# A nanobody on the surface of a DUF4258 domain

The nanobody covers a patch of the DUF4258 domain-containing protein where helices, strands and loops come together. Hydrophobic side chains lie there among polar and charged ones.

Target sequence: MRIQSNLKPRDYTEKEVCRIINPKQRDLYIKHRVFPIDMYPSVTDDGKDIIVYIFLIEETKELFLQWLNHTLE

Starting nanobody: DVQLVESGGGSVQAGGSLRLSCAASGKISDILVMGWFRQAPGKEREGVAAGYRYSGTTYYADSVKGRFTVSLDNAENTVYLQMNSLKPEDTALYYCAAVRQGNSYDDGRDRVDYWGQGTQVTVSS

A model of the two together, with the target as the first chain:
Amino acid sequence: MRIQSNLKPRDYTEKEVCRIINPKQRDLYIKHRVFPIDMYPSVTDDGKDIIVYIFLIEETKELFLQWLNHTLE
Amino acid sequence: DVQLVESGGGSVQAGGSLRLSCAASGKISDILVMGWFRQAPGKEREGVAAGYRYSGTTYYADSVKGRFTVSLDNAENTVYLQMNSLKPEDTALYYCAAVRQGNSYDDGRDRVDYWGQGTQVTVSS
């Protein structure tokens, strides 16, 4: 039995996307049914292993302002 | 690093208009979003309007939709806020904000990367 994915990966330009590494921000986006289109491992300047999640700006613009205001729930 | 310089604040009667400007300088190449926050006495700072530098997408708080317009001039690295039909409730210190395309960590760091010093808007009834 096949399960339909929620993910819709696609090619993108740097101008179309934002890079999200904050797990709380990512989880809140997903809670609102906005899903990343790509993800990849990376390392912070101080050597911490992280995963970068790529979201389309068009899909996240309203959530981002709520995130900045600490009103995104 | 990055400096944000606001101008255009002042006093106006209800129903009036003001236009705020914020010029960005320094290492601005990875600034993703520029926008405006405001803080009235006794209230928490709140987002008002924001613009994405490269996509041109804008966003507004519900309380200002239809009255305020944010615009960006990428050639001059300046964000504007046109405020029309002003109400006494719009009285606040208005801050320019800039957010870079960069990492945000899970340690509760400030979500806005750069703040201006603020410009006062006072709307009398």

All structures and outcomes below are computed predictions, with no binding measurements behind them. Residues are numbered sequentially along each chain, not by an antibody scheme.

Each round mutates the reference, the best design so far. Mutated residues always belong to the binder, and the partners they touch belong to the target.

## CDR3 and the surface around target I21

Problem 1. Binder Y105 packs against target I21 and T44, while Y54 grazes K15, G102 grazes R19, and S104 lies lightly on I21 and N22. What does Y54F + G102K + S104L + Y105L do?

Solution. Predicted affinity is lower, so the starting design remains the reference. K102 reaches I21, but L105 only brushes N22, and F54 and L104 add nothing. Losing the tyrosine's broad packing surface is a plausible cause.

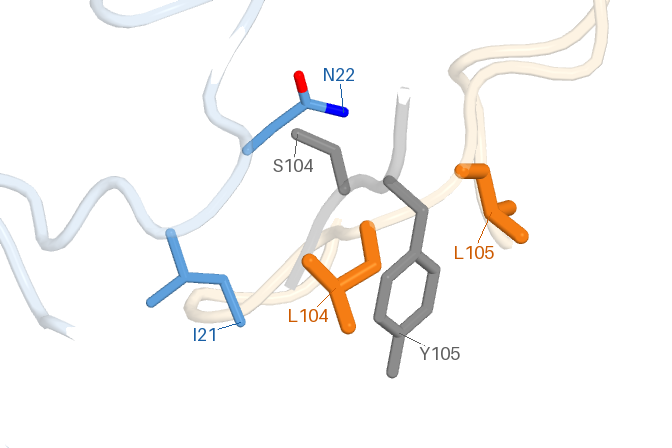
Y105L and S104L near target I21 and N22, with old side chains gray, new ones orange and target residues blue. The close-ups each come from a single predicted structure, whose polar contacts are dashed; the description keeps to bonds found in a majority of the models.

## CDR1, CDR3 and the target's C-terminal helix

Problem 2. Binder L32 grazes target C18, V33 packs on F64, Y54 grazes K15, and G108 has no lasting contact. How does L32F + V33A + Y54H + G108S compare?

Solution. The predicted effect is positive, and this becomes the reference. F32 packs against C18 and I57, A33 eases away from F64, and H54 and S108 make no new contacts. Framework F37 gains target L65 and N69. The larger ring at 32 may cover hydrophobic surface better, though no mutation is tested alone.

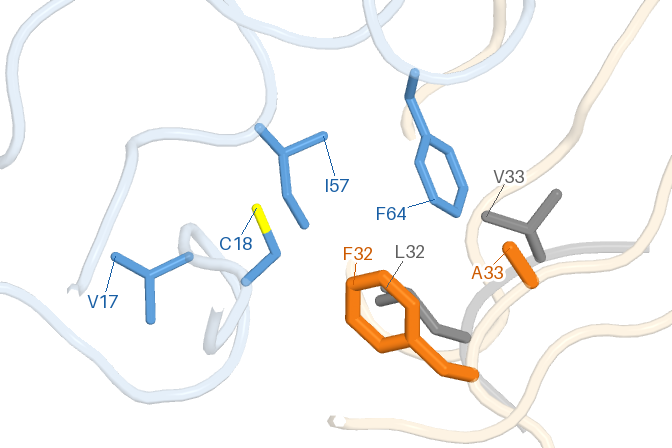
L32F and V33A beside target V17, C18, I57 and F64.

Problem 3. Binder Y105 now rests on target I21, T44 and K48 and hydrogen-bonds to D46. R111, although near the like-charged K24, packs on W67, L68 and H70 and hydrogen-bonds to H70 and the W67 backbone. What follows from Y105T + R111T?

Solution. Predicted affinity is much lower, and no reliable binding arrangement emerges. Threonine is probably too short to replace either side chain.

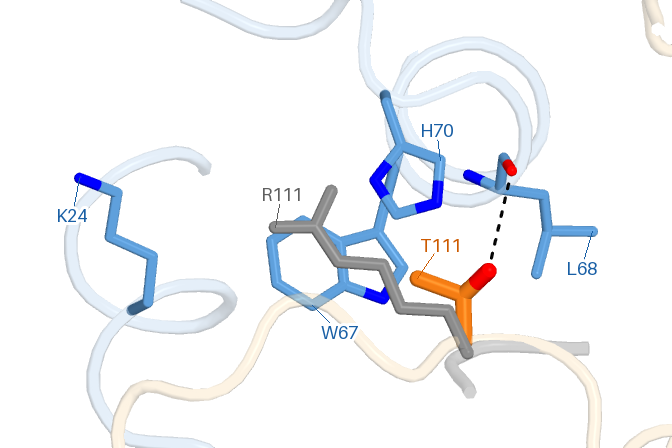
R111T with target K24, W67, L68 and H70.

Problem 4. Binder H54 only skims target K15, while R111 lies across W67, L68 and H70. What about H54R + R111T?

Solution. The predicted effect is strongly negative, again without a trustworthy pose. Y105 is intact this time, so suspicion falls on the shared R111T, although arginine at 54 could also be repelled by K15.

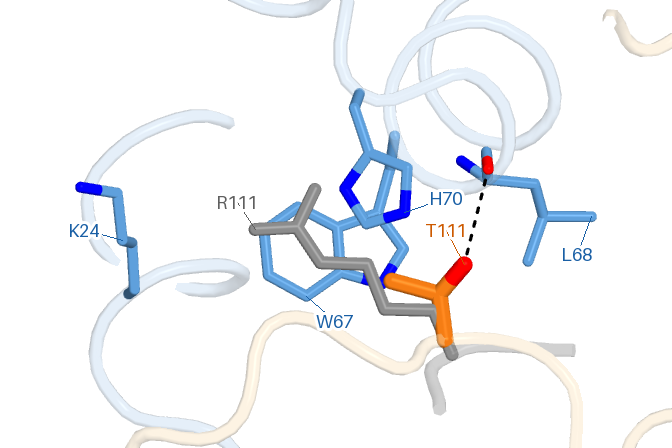
R111T among target K24, W67, L68 and H70.

Problem 5. Binder F32 packs on target C18 and I57, and R111 retains its packing and hydrogen bonds. How does F32W + R111P fare?

Solution. Predicted affinity is lower. W32 trades I57 for R19. P111 still packs on W67, L68 and H70, which may soften the loss, but it cannot donate arginine's hydrogen bonds.

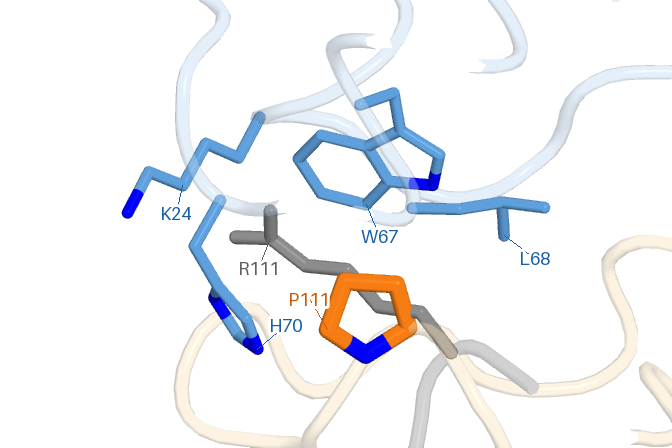
R111P beside target K24, W67, L68 and H70.

Problem 6. Binder V99 packs on target F64 and L68, and S104 lightly touches I21 and N22. What is the effect of V99L + S104D?

Solution. Predicted affinity is higher, and both mutations enter the reference. L99 keeps the same partners, perhaps filling the space between them better. D104 packs on I21 and makes a backbone hydrogen bond to N22. Elsewhere, binder F32 moves from C18 and I57 to F64, and Y52 picks up C18. Either mutation could account for the gain.

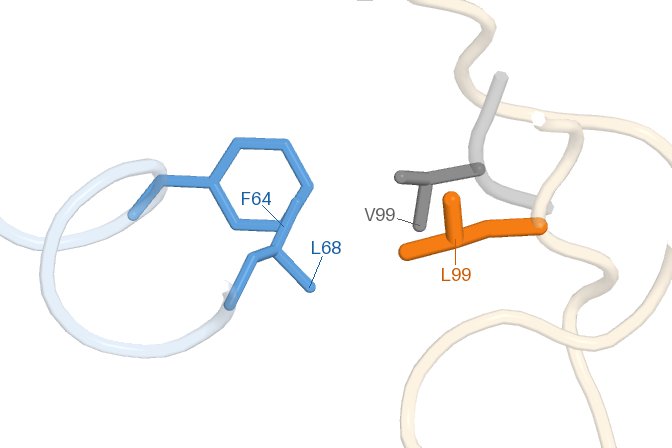
V99L against target F64 and L68.

Problem 7. Binder F32 now sits on target F64, and H54 packs on K15 and hydrogen-bonds to the V17 backbone. D104 holds I21 and N22, and R111 holds W67 and H70. What does F32R + H54L + D104S + R111K do?

Solution. The predicted effect is strongly negative, and the binder cannot be placed with confidence. Lysine keeps arginine's charge but lacks its flat, hydrogen-bonding guanidinium group. That may matter, as may putting a charge beside F64.

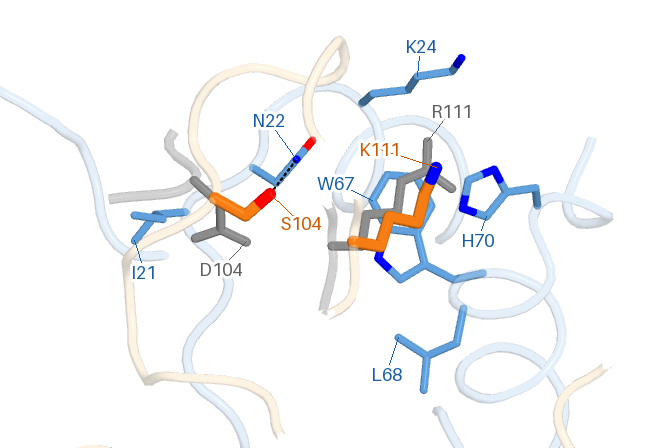
R111K and D104S with target I21, N22, K24, W67, L68 and H70.

## CDR2 at target K15, CDR3 along the strands

Problem 8. Binder H54 meets target K15 and V17, L99 packs on F64 and L68, and N103 skims I21 and T44 through D46. Y105 spans I21, T44, K48 and I50 and bonds to D46. What comes of H54Y + L99A + N103S + Y105D?

Solution. Predicted affinity is far lower. The binder shifts, Y54 loses steady contact, and A99 keeps only L68. D105 retains I21 and forms a salt bridge with K48, while S103 bonds to the I21 backbone. These polar gains apparently cannot repay the lost packing.

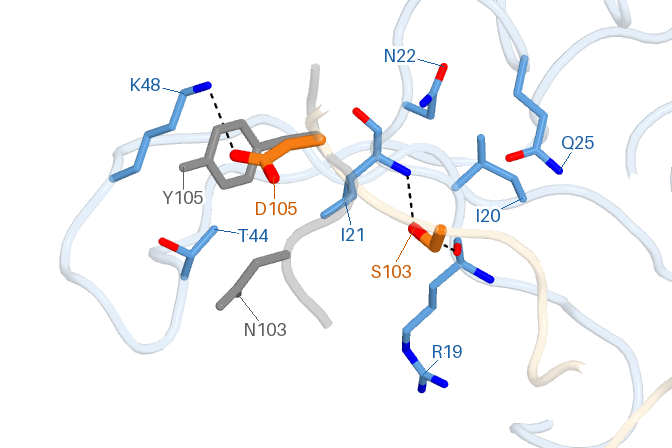
Y105D and N103S near target R19, I21, N22, T44 and K48.

Problem 9. Binder S55 packs on target K15, Y59 on K61, E62, F64 and L65, and L99 on F64 and L68. D107 forms a salt bridge with K24. How does S55D + Y59F + L99Y + D107E compare?

Solution. A large negative effect is predicted. Y99 keeps its partners, but F59 loses E62, D55 only grazes K15 and I57, and E107 gives up the salt bridge. Pairing with K24 seems to depend on side-chain length as well as charge.

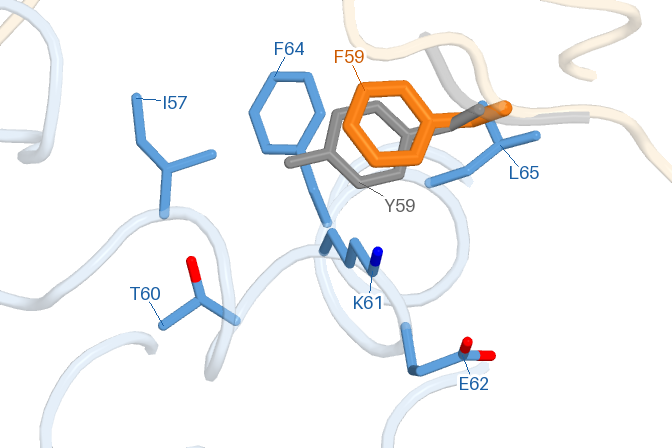
Y59F beside target I57, T60, K61, E62, F64 and L65.

Problem 10. Binder S55 rests on target K15, and D106 only brushes N22. What happens with S55G + D106A?

Solution. Predicted affinity is much lower. G55 leaves the target, while A106 still brushes N22. Binder H54 loses its bond to V17, and D104 and Y105 lose some packing, so these small side chains may help position their neighbours.

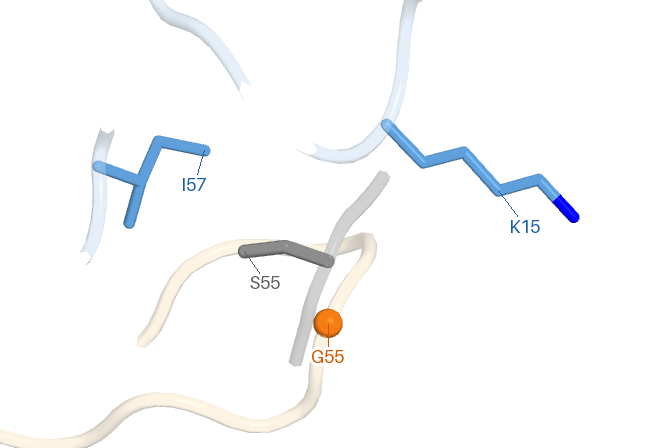
S55G near target K15 and I57.

Problem 11. Binder H54 engages target K15 and the V17 backbone, while N103 skims I21 and T44 through D46. What does H54G + N103F bring?

Solution. The predicted effect is negative. F103 packs on D45, but G54 only grazes K15 and no longer bonds to V17. The added packing probably does not make up for the histidine.

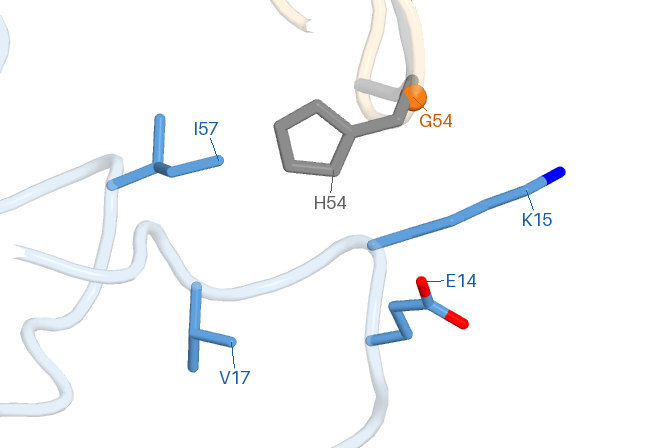
H54G with target E14, K15, V17 and I57.

Problem 12. Binder H54 and S55 flank target K15, N103 makes only light contacts, and D107 pairs with K24. How does H54K + S55E + N103Q + D107Q fare?

Solution. Predicted affinity is far lower, with no dependable model of the complex. Likely liabilities are a new positive charge beside K15 and the missing negative one beside K24.

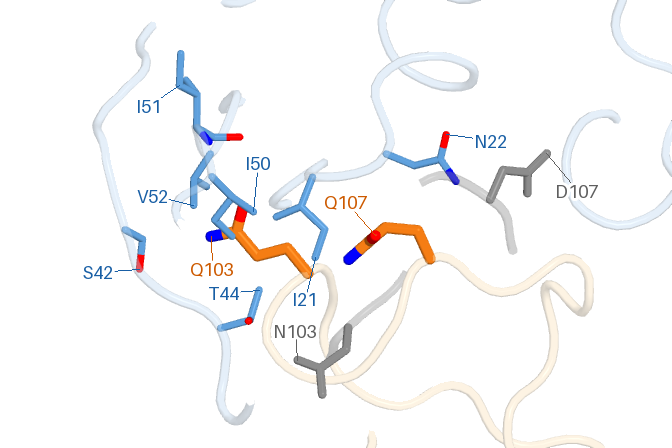
D107Q and N103Q, overlaid on the reference pose, near target I21, N22, S42, T44 and I50.

Problem 13. Binder A33 packs on target F64, and H54 contacts K15 and V17. What is the effect of A33V + H54T?

Solution. It is predicted to be strongly negative. V33 still packs on F64, but T54 only skims K15 and I57. The lost V17 hydrogen bond may contribute, though the contacts do not explain so large a drop.

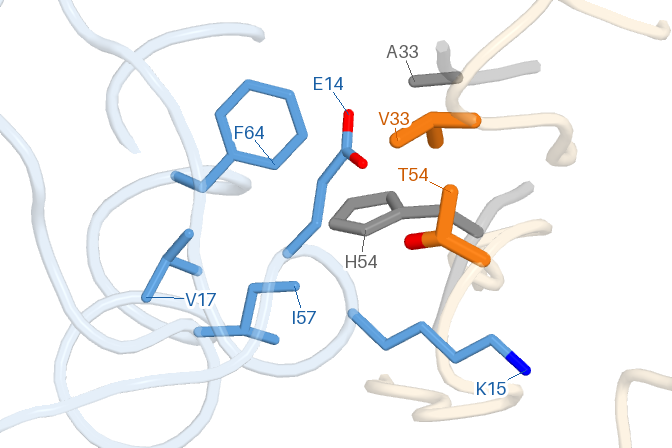
H54T and A33V with target E14, K15, V17, I57 and F64.

## The aromatic residues around target F64 and I50

Problem 14. Binder A33 touches target F64, Y59 covers K61, E62, F64 and L65, G102 grazes I21, and D104 holds I21 and N22. What does A33G + Y59F + G102I + D104G do?

Solution. Predicted affinity is much lower. Neither glycine keeps a steady contact, I102 still only grazes I21, and F59 exchanges E62 for I57. The glycines may both remove packing and loosen their loops.

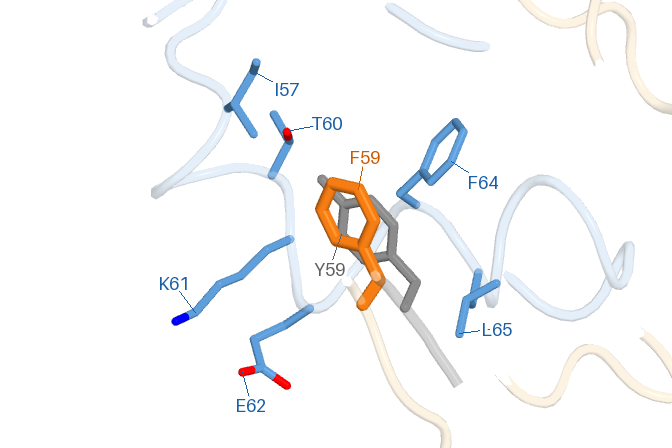
Y59F among target I57, T60, K61, E62, F64 and L65.

Problem 15. Binder Y52 packs on target C18, I57 and F64, and Y59 lies along the helix from K61 to L65. S55 meets K15, and D107 pairs with K24. What follows from Y52V + S55K + Y59H + D107N?

Solution. The predicted effect is strongly negative, leaving the binder's placement uncertain. Shrinking both tyrosines probably uncovers hydrophobic surface, and both charge changes look unfavorable beside target lysines.

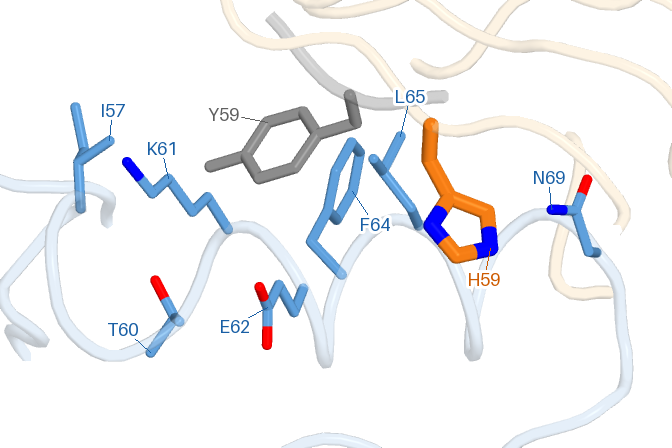
Y59H near target I57, K61, E62, F64, L65 and N69.

Problem 16. Binder S55 touches target K15, L99 covers F64 and L68, Y105 spans I21, T44, D46, K48 and I50, and D107 pairs with K24. How does S55E + L99A + Y105N + D107L compare?

Solution. Predicted affinity is far lower. The binder docks differently, with L107 taking over the tyrosine's packing site and N105 meeting T44 and the D45 backbone. E55 pairs with K61, and A99 loses F64. The new contacts evidently do not match those they replace.

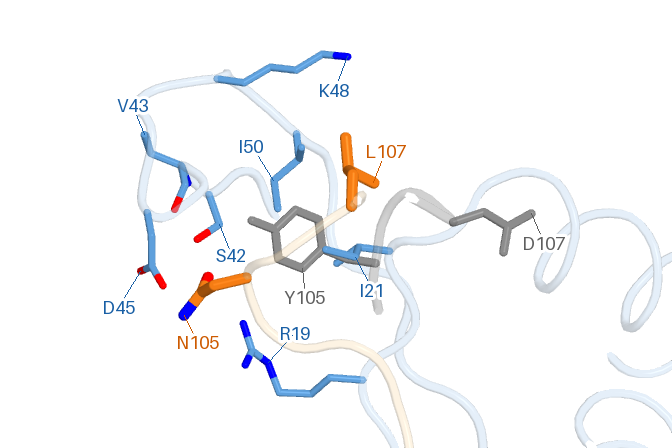
Y105N and D107L, with the old binder overlaid on the new pose, near target R19, I21, D45, K48 and I50.

Problem 17. Binder Y52 and Y59 both lean on target F64, S55 touches K15, and Y105 covers the patch around I21 and I50. What about Y52L + S55H + Y59R + Y105A?

Solution. A large negative effect is predicted, and no convincing pose is found. Removing aromatic packing from CDR2 and CDR3 together probably leaves too little to hold the binder.

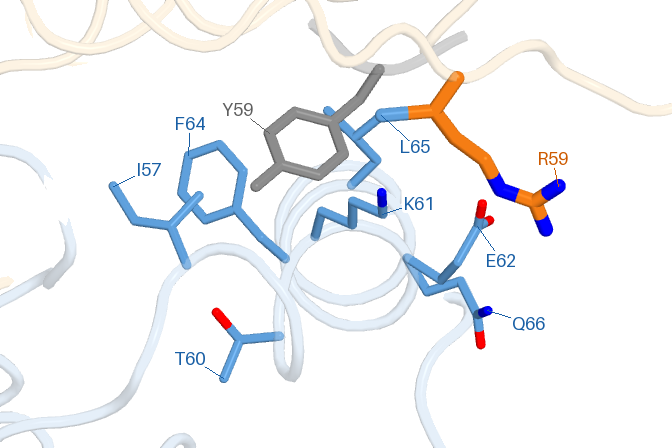
Y59R beside target I57, K61, E62, F64, L65 and Q66.

Problem 18. Binder A33 and Y59 pack on target F64, Q101 grazes R19, and R111 packs and hydrogen-bonds at W67 and H70. What does A33S + Y59L + Q101R + R111F do?

Solution. Predicted affinity is much lower. S33 withdraws from F64, L59 keeps only K61 and L65, and R101 finds no stable partner. Binder D107 also loses its salt bridge. F111 packs on W67, L68 and H70 without hydrogen bonds, suggesting, as proline did, that packing alone is insufficient here.

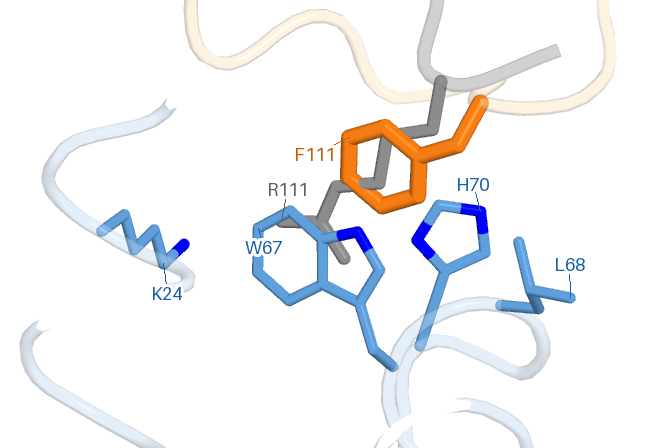
R111F with target K24, W67, L68 and H70.

Problem 19. Binder L99 packs on target F64 and L68, D104 holds I21 and N22, and D106 brushes N22. Y105 bonds to D46 while covering I21, T44, K48 and I50. What results from L99V + D104Q + Y105F + D106T?

Solution. The predicted effect is strongly negative. V99 keeps its partners, and Q104 and T106 make backbone hydrogen bonds to N22. However, Q104 loses I21, and F105 retains only K48 and I50. The tyrosine's hydroxyl may help seat its ring, though the other mutations could contribute.

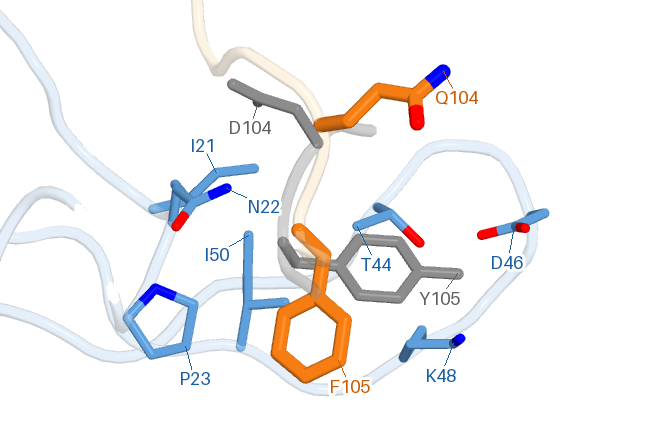
Y105F and D104Q near target I21, N22, T44, D46, K48 and I50.

## What this target wants from a binder

The best design is the reference from round 6, carrying L32F + V33A + Y54H + V99L + S104D + G108S. Its interface is confidently modelled, and its predicted affinity is much higher than that of the start.

Final nanobody: DVQLVESGGGSVQAGGSLRLSCAASGKISDIFAMGWFRQAPGKEREGVAAGYRHSGTTYYADSVKGRFTVSLDNAENTVYLQMNSLKPEDTALYYCAALRQGNDYDDSRDRVDYWGQGTQVTVSS

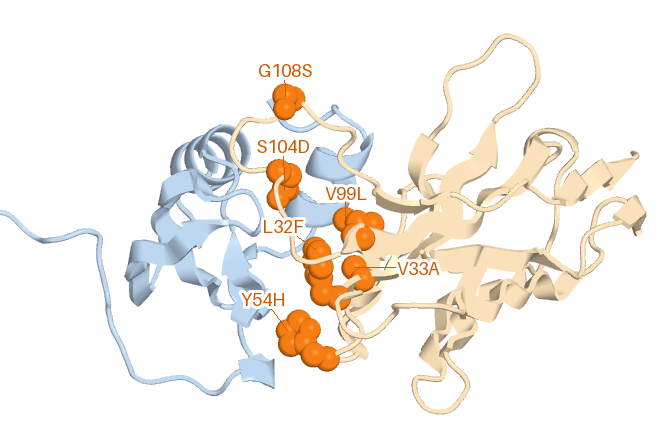
The final complex, with the target pale blue, the binder pale orange and side chains that differ from the start as orange spheres.

The predictions favor hydrophobic cover for target I57, F64, L65 and L68, supplied by binder F32, a small A33, tyrosines at 52 and 59, L99 and framework F37. At target K15 and V17, they favor histidine at binder position 54 beside a small serine at 55.

In CDR3, they favor aspartate at 104 by target I21 and N22, and tyrosine at 105 to combine broad packing with a hydrogen bond to D46. Aspartate at 107 pairs with target K24, and arginine at 111 both packs and hydrogen-bonds at W67 and H70.

Since mutations always came in groups, these preferences are inferences. The predictions argue against shrinking the tyrosines, placing glycine at contact positions, adding positive charge near target K15, and assuming that a similar side chain can stand in for Y105, D107 or R111.